Designing a minibinder against a UBC core domain

A phenylalanine sits on a helix of the target, a UBC core domain-containing protein from Euphyllophyta, with leucines and glutamates further along the helix and an acidic loop nearby. Facing this site is a 67-residue minibinder with two helices. All structures and binding outcomes here are computed predictions, and none has been measured.

Target sequence: MTLGSSGSSVVVPRNFRLLEELEKGEKGIGDGTVSYGMDDGDDIYMRSWTGTIIGPYNTVHEGRIYQLKLFCDKDYPEKPPSVRFHSRINMTCVNHETGVVESKKFGLLANWQQRFTMEDILTQLKKEMAASHNRKLVQPPEVGAYVMFLNVNVILSLWIWGSHIIQFWY

Starting binder sequence: DDDDDDDGLTEEERKKKKGKRKMINLLLEMIPQLLEALKNETDPEKRISIIKFIIMVIRRLVKVINR

Backbone model:
Amino acid sequence: MTLGSSGSSVVVPRNFRLLEELEKGEKGIGDGTVSYGMDDGDDIYMRSWTGTIIGPYNTVHEGRIYQLKLFCDKDYPEKPPSVRFHSRINMTCVNHETGVVESKKFGLLANWQQRFTMEDILTQLKKEMAASHNRKLVQPPEVGAYVMFLNVNVILSLWIWGSHIIQFWY
Amino acid sequence: DDDDDDDGLTEEERKKKKGKRKMINLLLEMIPQLLEALKNETDPEKRISIIKFIIMVIRRLVKVINR
């Protein structure tokens, strides 16, 4: 399919591909346990995205909501997006210090093909959470623990208090 | 040069207005390209796919304008 003028034959598959992914993400994906959207609706380069994965039932991830950042550089979809967990998680394919999904340890990114999508990445990451090598890994404290400890000043204050004390000294 | 005028907007508001305008222009530029592709396509299934994509672009354009 030729999308440009016949003389220049400029095809912009990246923009068309990302617009299609944006519309799919807004319609909703499957049972809603994975979702994603563009961070800046006015970014014409459609680079920065946020994904969400609900931890699979019957795993140590159950009941947690994981936020991820996906970055589609100018060479997407020829190359995969950069993927990073913003929420803390212990998984074999995730660098614990940075949250980066390491491509060499995650098959979809290691063997990337242009037909793969951000939905595929999030769906496969959710599947990996339930895999035997990840299913029972001890997890760091959850950010959602703040909601479960409503107005519990001791724990929430320690995390927020540390940040506020640093700000007060400046 | 309405785009460069000092209209009393904050820097944040000006940046948002400029970004919205750029997105509208991007979507508007896609439509003629898709119409040209449709004009040159003879396979009925591919023609339907192009039409669906045009509709999707128009829906996105309406969303951006109304935002």
């Amino acid at each position: 399919m030729t999308l440009g003028s016949s003389g220049s034959s400029v095809v912009v598959p990246r923009n068309f591909r990302l617009l299609e992914e944006l519309e799919k993400g807004e319609k909703g994906i499957g049972d809603g346990t994975v979702s994603y959207g563009m961070d800046d609706g006015d970014d014409i380069y459609m680079r920065s995205w946020t994904g969400t994965i609900i931890g699979p039932y019957n795993t140590v991830h159950e009941g947690r909501i994981y936020q991820l950042k996906l970055f589609c550089d100018k060479d997407y979809p020829e190359k995969p997006p950069s993927v990073r967990f913003h929420s803390r998680i212990n998984m074999t394919c995730v660098n614990h210090e940075t949250g980066v999904v390491e491509s060499k340890k995650f098959g979809l990114l290691a063997n990337w093909q242009q037909r793969f999508t951000m939905e595929d990445i999030l769906t496969q990451l959710k599947k990996e959470m339930a895999a035997s090598h990840n299913r029972k890994l001890v997890q760091p404290p959850e950010v959602g623990a703040y909601v479960m400890f409503l107005n519990v000043n001791v724990i929430l204050s320690l995390w927020i208090w540390g940040s506020h004390i640093i700000q007060f000294w400046y | 040069d309405d785009d460069d005028d000092d209209d009393g907007l904050t820097e944040e508001e000006r940046k948002k207005k400029k970004g919205k305008r750029k997105m509208i222009n991007l979507l508007l530029e896609m439509i003629p390209q898709l119409l040209e592709a449709l004009k040159n396509e003879t396979d009925p299934e591919k023609r339907i796919s192009i039409i669906k994509f045009i509709i999707m672009v128009i829906r996105r354009l309406v969303k951006v304008i109304n935002r």

Each step mutates the reference, meaning the best binder so far. Target residues are labelled as such, and all others belong to the binder.

Problem 1. M56V and R60Q alter helix 2. M56 rests against target L19, E20 and E23, while R60 touches target L19 and L22 and forms salt bridges with target E23 and E26. By best estimate, does this pair strengthen, weaken or preserve binding?

Solution. It weakens binding, by this estimate, so the starting design remains the reference. The variant cannot be placed reliably on the target. Shorter side chains and a lost positive charge could both contribute.

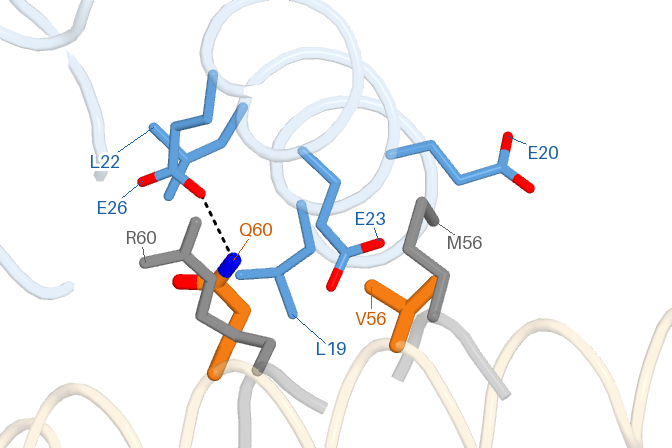
M56V and R60Q, with old side chains in gray, new ones in orange, and target L19, E20, L22, E23 and E26 in blue. Only one of the repeated predictions is pictured each time, with dashes for its possible hydrogen bonds; the description keeps to bonds found in a majority of the models.

Problem 2. L34R and E36I lie in helix 1, where L34 touches target F16 and E36 has no lasting contact. Is the variant predicted to strengthen or weaken binding?

Solution. It is predicted to weaken it greatly, and no dependable bound arrangement emerges. A charge beside the aromatic ring may be unfavorable, though E36I could share the blame.

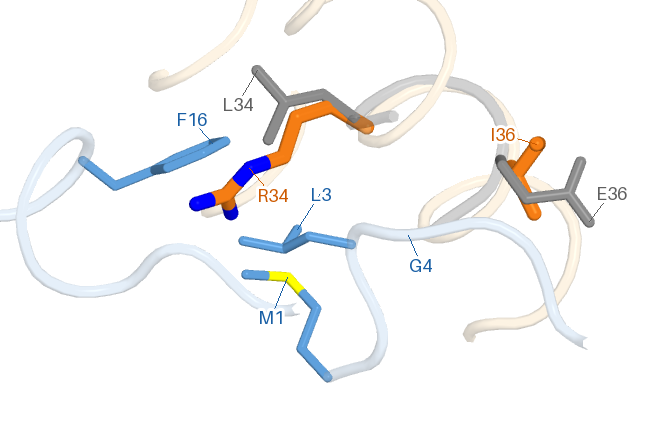
L34R and E36I, overlaid on the earlier pose, near target L3 and F16.

Problem 3. K20L and L26A also change helix 1. K20 grazes target D42, and L26 leans on target I44. Is this bad news for binding?

Solution. Yes, predicted binding suffers badly, and the binder's placement becomes uncertain. Alanine probably leaves target I44 less covered, while K20L removes a positive charge near the acidic loop.

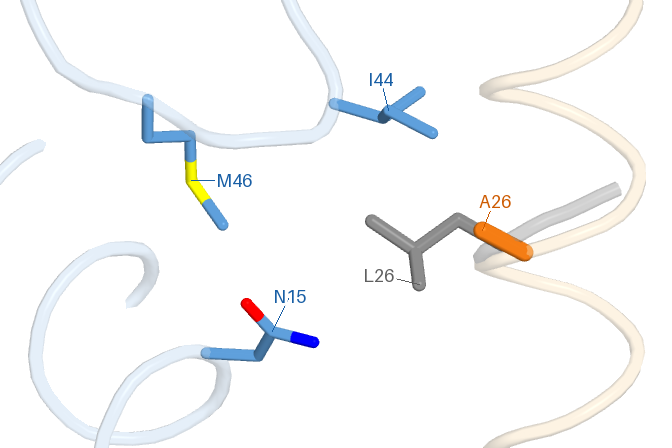
L26A, overlaid on the earlier pose, with target N15, I44 and M46.

Problem 4. M23L replaces a helix 1 methionine lying against target D42 and I44. Does it cost anything in binding?

Solution. Yes, much predicted binding is lost. No convincing complex is modelled, but branched leucine may be unable to follow the loop's surface as flexible methionine does.

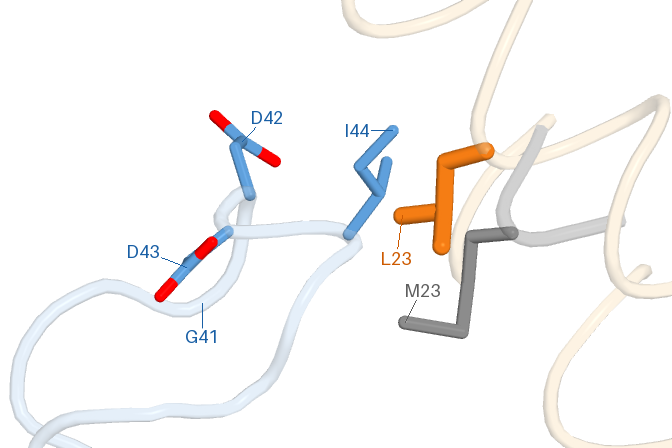
M23L beside target G41, D42, D43 and I44.

Problem 5. L34A and F53L shrink one residue on each helix. Both old side chains contact target F16, and F53 also meets target E20. What is the predicted effect on binding?

Solution. Positive, and strongly so; this becomes the reference. Both positions keep their partners, and L53 adds target L3. Elsewhere M30 reaches target N15, V57 meets target F16 and R59 pairs with target E23, although R60 leaves target L19. Less bulk may let the helices settle around the target's ring, but neither mutation can be credited alone.

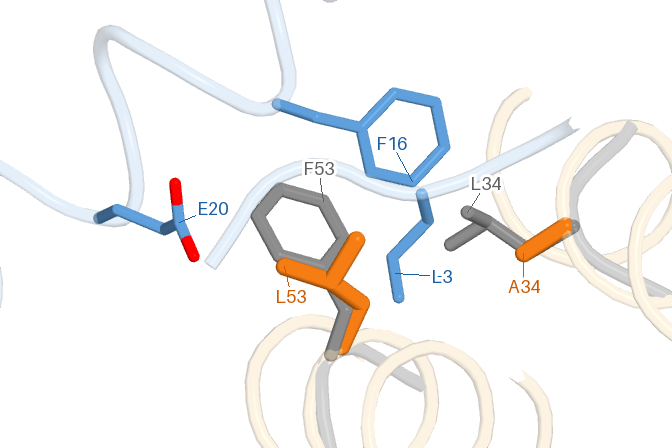
L34A and F53L near target L3, F16 and E20, with the old binder overlaid on the new pose.

Problem 6. E41D shortens a residue in the loop between the helices that brushes target G4 and S5. Is binding estimated to strengthen, weaken or be preserved?

Solution. Preserved, by this estimate, and the reference keeps E41. D41 has no stable contact, suggesting that the original touch contributes little at this stage.

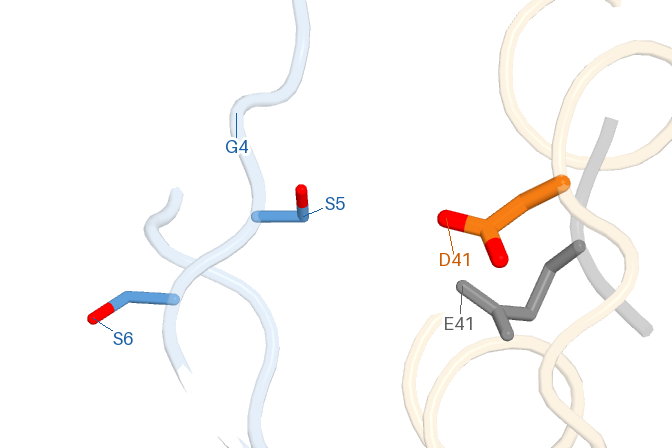
E41D with target G4, S5 and S6.

Problem 7. Q33E puts a charge on a helix 1 residue at the fringe of target F16. Is it predicted to strengthen or weaken binding?

Solution. Neither; predicted binding stays about the same, and Q33 is retained. Glutamate skims the ring just as lightly, probably leaving its charge in water.

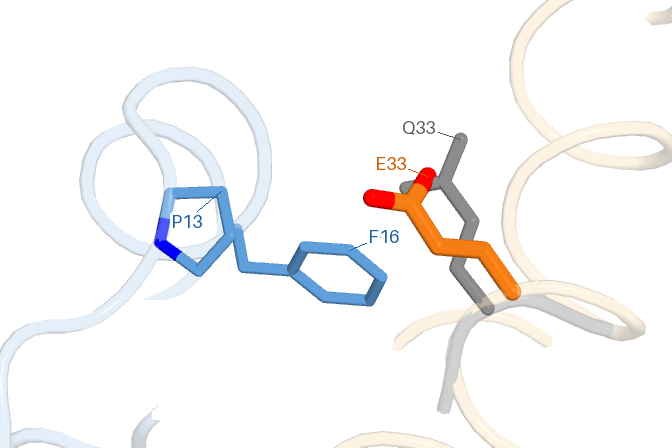
Q33E near target P13 and F16.

Problem 8. I50L and L53R change helix 2. I50 has no regular partner, whereas L53 sits against target L3, F16 and E20. Are they bad news for binding?

Solution. Yes, predicted binding suffers. L50 remains unengaged, and R53 keeps target F16 and forms a salt bridge with target E20 but loses target L3. The charge pair may not repay the loss of nonpolar packing, though I50L is not tested separately.

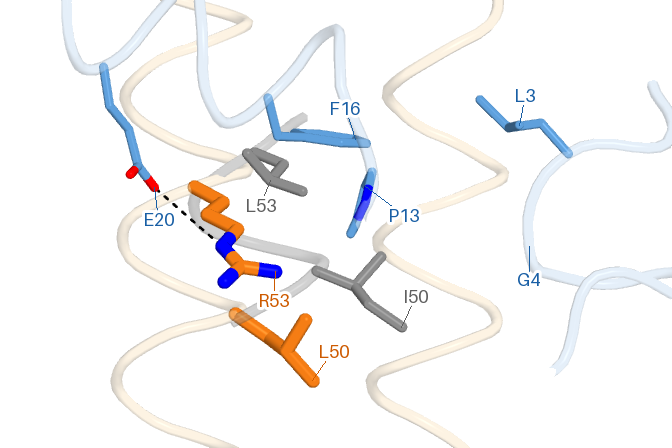
I50L and L53R with target L3, F16 and E20.

Problem 9. K22S replaces a helix 1 lysine that grazes target I44, and I50V trims a helix 2 residue lacking steady contact. Is there a cost in binding?

Solution. No cost; predicted binding holds, and the reference is unchanged. S22 still grazes target I44 and V50 stays free, so the interface seems little disturbed.

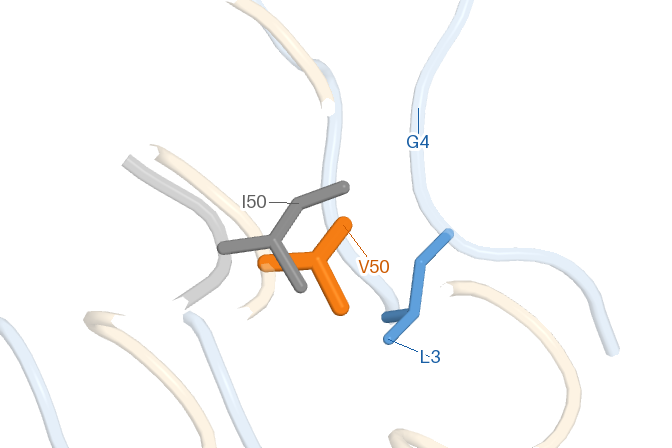
I50V near target L3 and G4.

Problem 10. K46N changes a helix 2 lysine that contacts target S5 and hydrogen-bonds to the backbone of target G7. What is the expected effect on binding?

Solution. Positive, and K46N joins the reference. N46 lies against target S9 and V10, E41 gains a hydrogen bond to target S5, and I50 meets target V10. The shorter polar side chain appears to let the target's N-terminal stretch fit more closely.

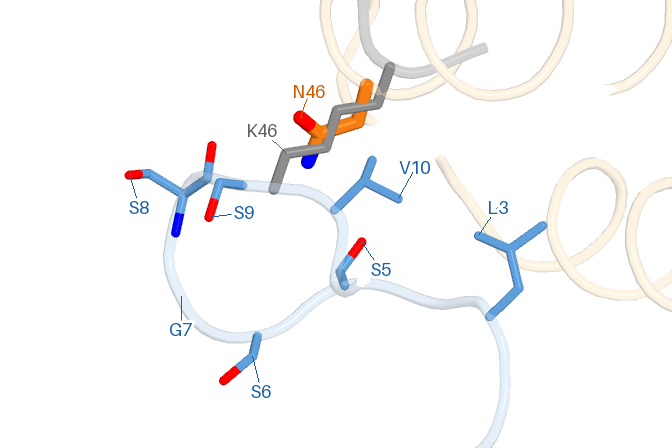
K46N among target S5, G7, S9 and V10.

Problem 11. M23Q puts an amide where methionine meets target D42 and I44. Would you estimate that it strengthens, weakens or preserves binding?

Solution. It weakens predicted binding sharply. Q23 keeps both partners and adds a hydrogen bond to the backbone of target G41, while M56 loses target E23. One new bond may not compensate for taking a polar group out of water.

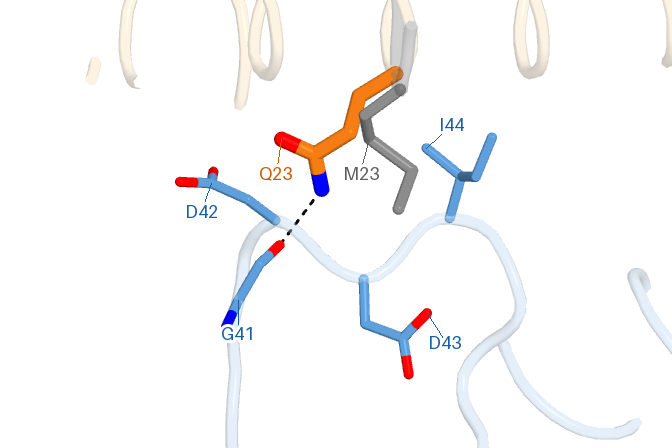
M23Q beside target G41, D42 and I44.

Problem 12. R60N replaces the helix 2 arginine that touches target L22 and pairs with target E23 and E26. Is stronger or weaker binding predicted?

Solution. Weaker binding is predicted. N60 touches target L19 and hydrogen-bonds to target E23, while K16 gains a salt bridge with target D42 and L27 meets target L19. These gains apparently fall short of replacing arginine's reach and charge at the two glutamates.

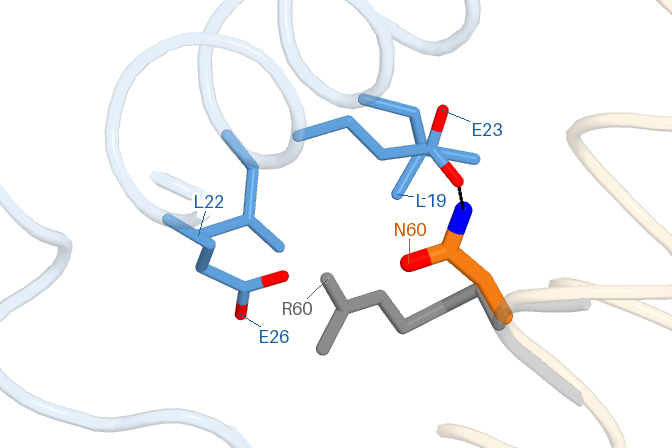
R60N with target L19, L22, E23 and E26.

Problem 13. K22V changes the helix 1 lysine at the edge of target I44. Is that bad news for binding?

Solution. Yes, computed binding suffers severely. V22 actually makes fuller contact with target I44, so the contacts do not explain the result. Lost charge alone is an unlikely cause, since serine is tolerated in step 9.

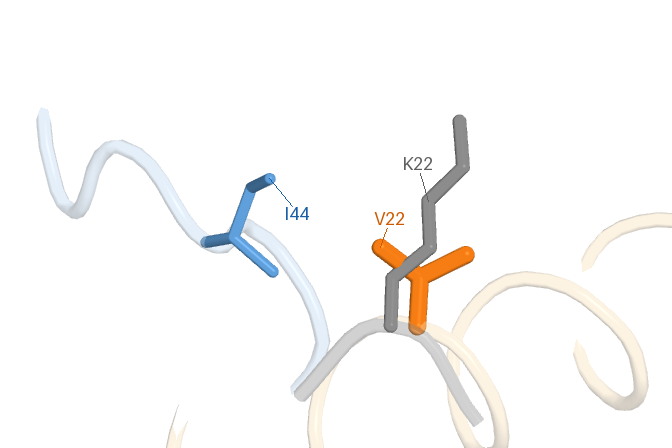
K22V next to target I44.

Problem 14. L53Y and M56K alter helix 2. L53 contacts target L3, F16 and E20, and M56 spans target F16, L19, E20 and E23. Do they cost any binding?

Solution. Yes, the predicted loss is large. Y53 touches target V12, F16 and E20, hydrogen-bonding to the last, while K56 makes only a salt bridge with target E20. I50 shifts from target V10 to target L3, and E41 and N46 lose target S5 and S9, respectively. Renewed bulk at 53 and lost packing at 56 are both plausible causes.

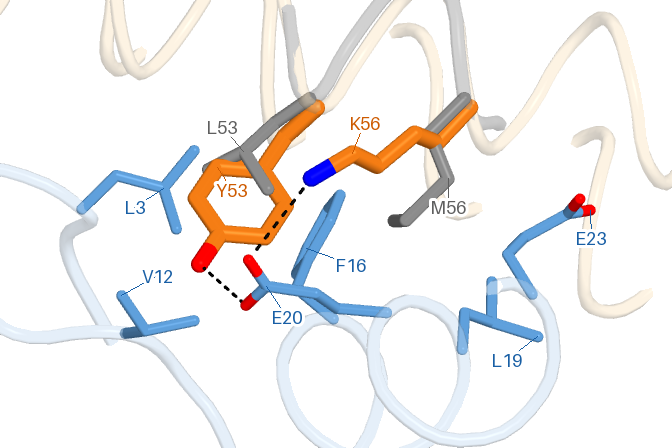
L53Y and M56K with target V12, F16, L19, E20 and E23.

Problem 15. A34V enlarges the helix 1 alanine on target F16, and N46L replaces the helix 2 asparagine on target S9 and V10. How is binding expected to respond?

Solution. Negatively, by a wide margin. V34 still touches target F16, but L46 moves to target G4, E41 loses its bond to target S5, and I50 leaves target V10. Crowding at the ring, a displaced target N-terminus, or both may be responsible.

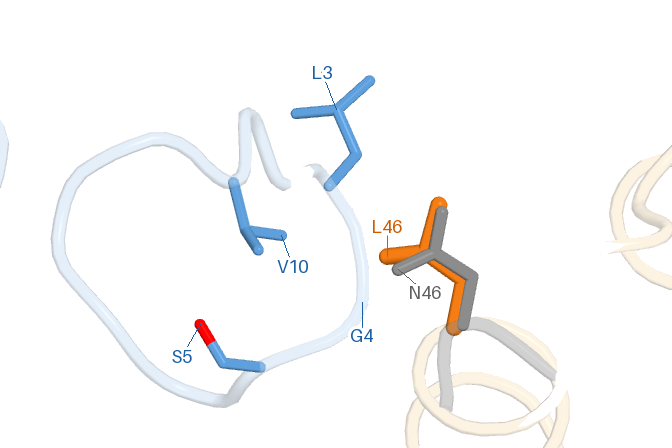
N46L near target G4, S5 and V10, with the old binder overlaid on the new pose.

Problem 16. P32A changes a helix 1 proline without lasting target contact, and S49Q changes a helix 2 serine that brushes target V10. By best estimate, is binding strengthened, weakened or preserved?

Solution. Strengthened, by this estimate, and both mutations enter the reference. The contacts offer no explanation, as A32 stays clear and Q49 only brushes target V10. Removing proline may steady the helix, but its contribution is not isolated.

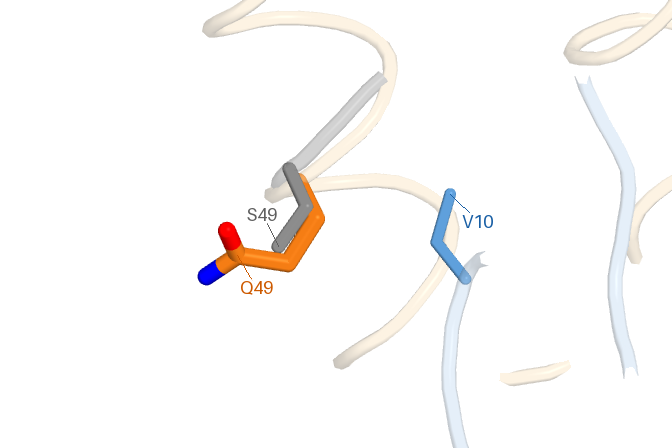
S49Q beside target V10.

Problem 17. M23I and R67N both face the acidic loop. M23 lies along target D42, D43 and I44, and the terminal R67 forms a salt bridge with target D42. Is the variant predicted to strengthen or weaken binding?

Solution. It is predicted to weaken it. I23 retains only target I44, N67 has no stable partner, and R60 and K63 lose their bridges to target E23. Either mutation could loosen the hold on the loop.

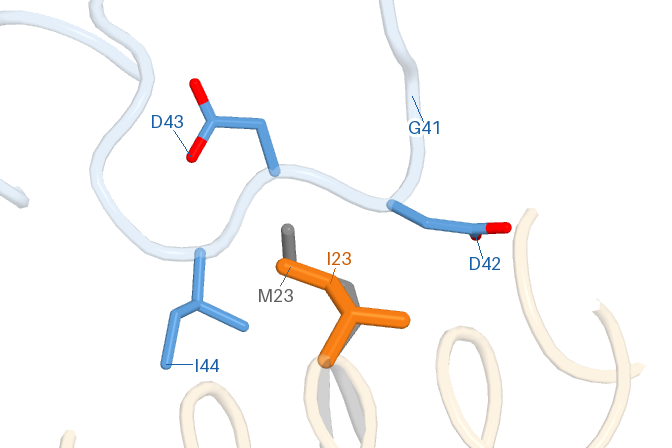
M23I with target D42, D43 and I44.

Problem 18. I50G and R60K lie in helix 2. I50 rests on target V10, while R60 touches target L22 and bridges target E23 and E26. Is this pair bad news?

Solution. Yes, modelled binding suffers. G50 loses contact and K60 keeps only target L22. A37, E41 and N46 also let go of target L3, S5 and S9, respectively. Glycine may loosen the helix, and lysine may lack the geometry to span both glutamates.

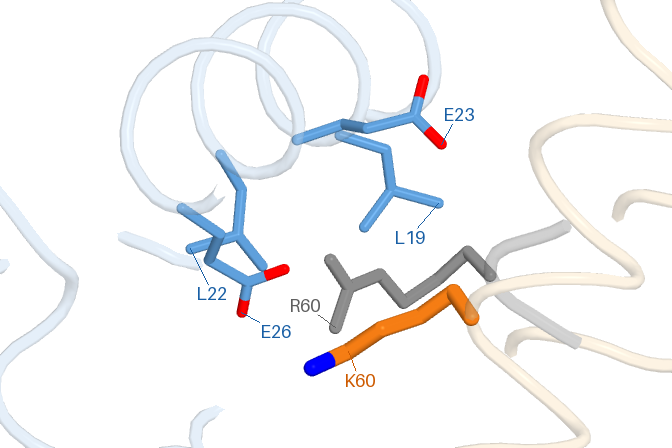
R60K near target L22, E23 and E26.

Problem 19. L27R replaces a helix 1 leucine now only lightly touching target L19. Does it cost anything in binding?

Solution. Yes, predicted binding drops. R27 and R60 both settle against target L19 and L53 gains target V12, but M56 and K63 lose target E23. A charge beside the target's leucine may shift the binder unfavorably.

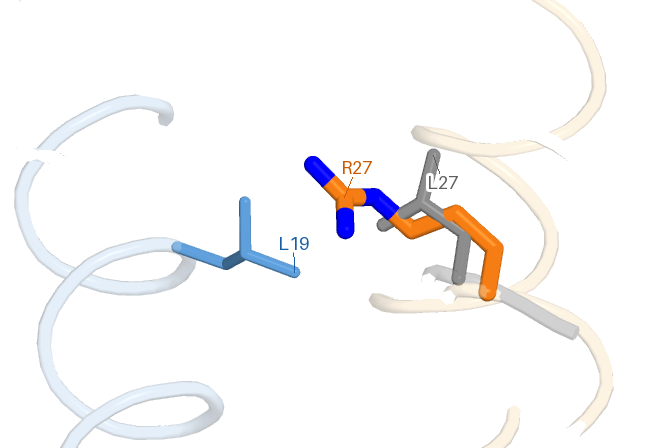
L27R beside target L19.

The best design overall is the reference from step 16, carrying P32A, L34A, K46N, S49Q and F53L. It is predicted to bind far better than the start, with a confidently modelled interface.

Final binder sequence: DDDDDDDGLTEEERKKKKGKRKMINLLLEMIAQALEALKNETDPENRIQIIKLIIMVIRRLVKVINR

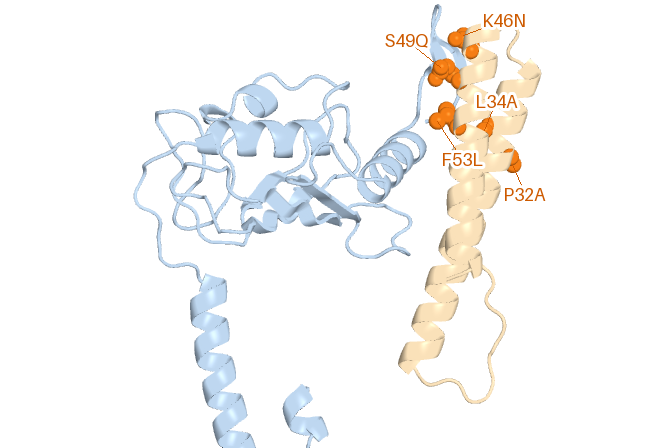
The final complex, with the target in pale blue, the binder in pale orange, and side chains that differ from the start as orange spheres.

The predictions favor a nonpolar surface of modest bulk around target F16 and L19, supplied by M30, A34, L53, M56 and V57, with A34 and L53 supported as a pair. At the target's acidic loop they favor flexible methionine at 23, accompanied by L26 on target I44 and R67 at target D42. Target E23 and E26 are met by the long, positive side chains of R59, R60 and K63, with the clearest evidence for arginine at 60. Along the target's N-terminal stretch, small polar N46 is favored, backed by E41 and I50. A32 and Q49 help in combination despite making little contact.

The predictions argue against leucine or glutamine at 23, valine at 22, arginine at 27 and asparagine at 60. Paired mutations also caution, less directly, against added bulk or charge around target F16. A new hydrogen bond or salt bridge is no assurance of better predicted binding when it replaces a well-fitted nonpolar side chain.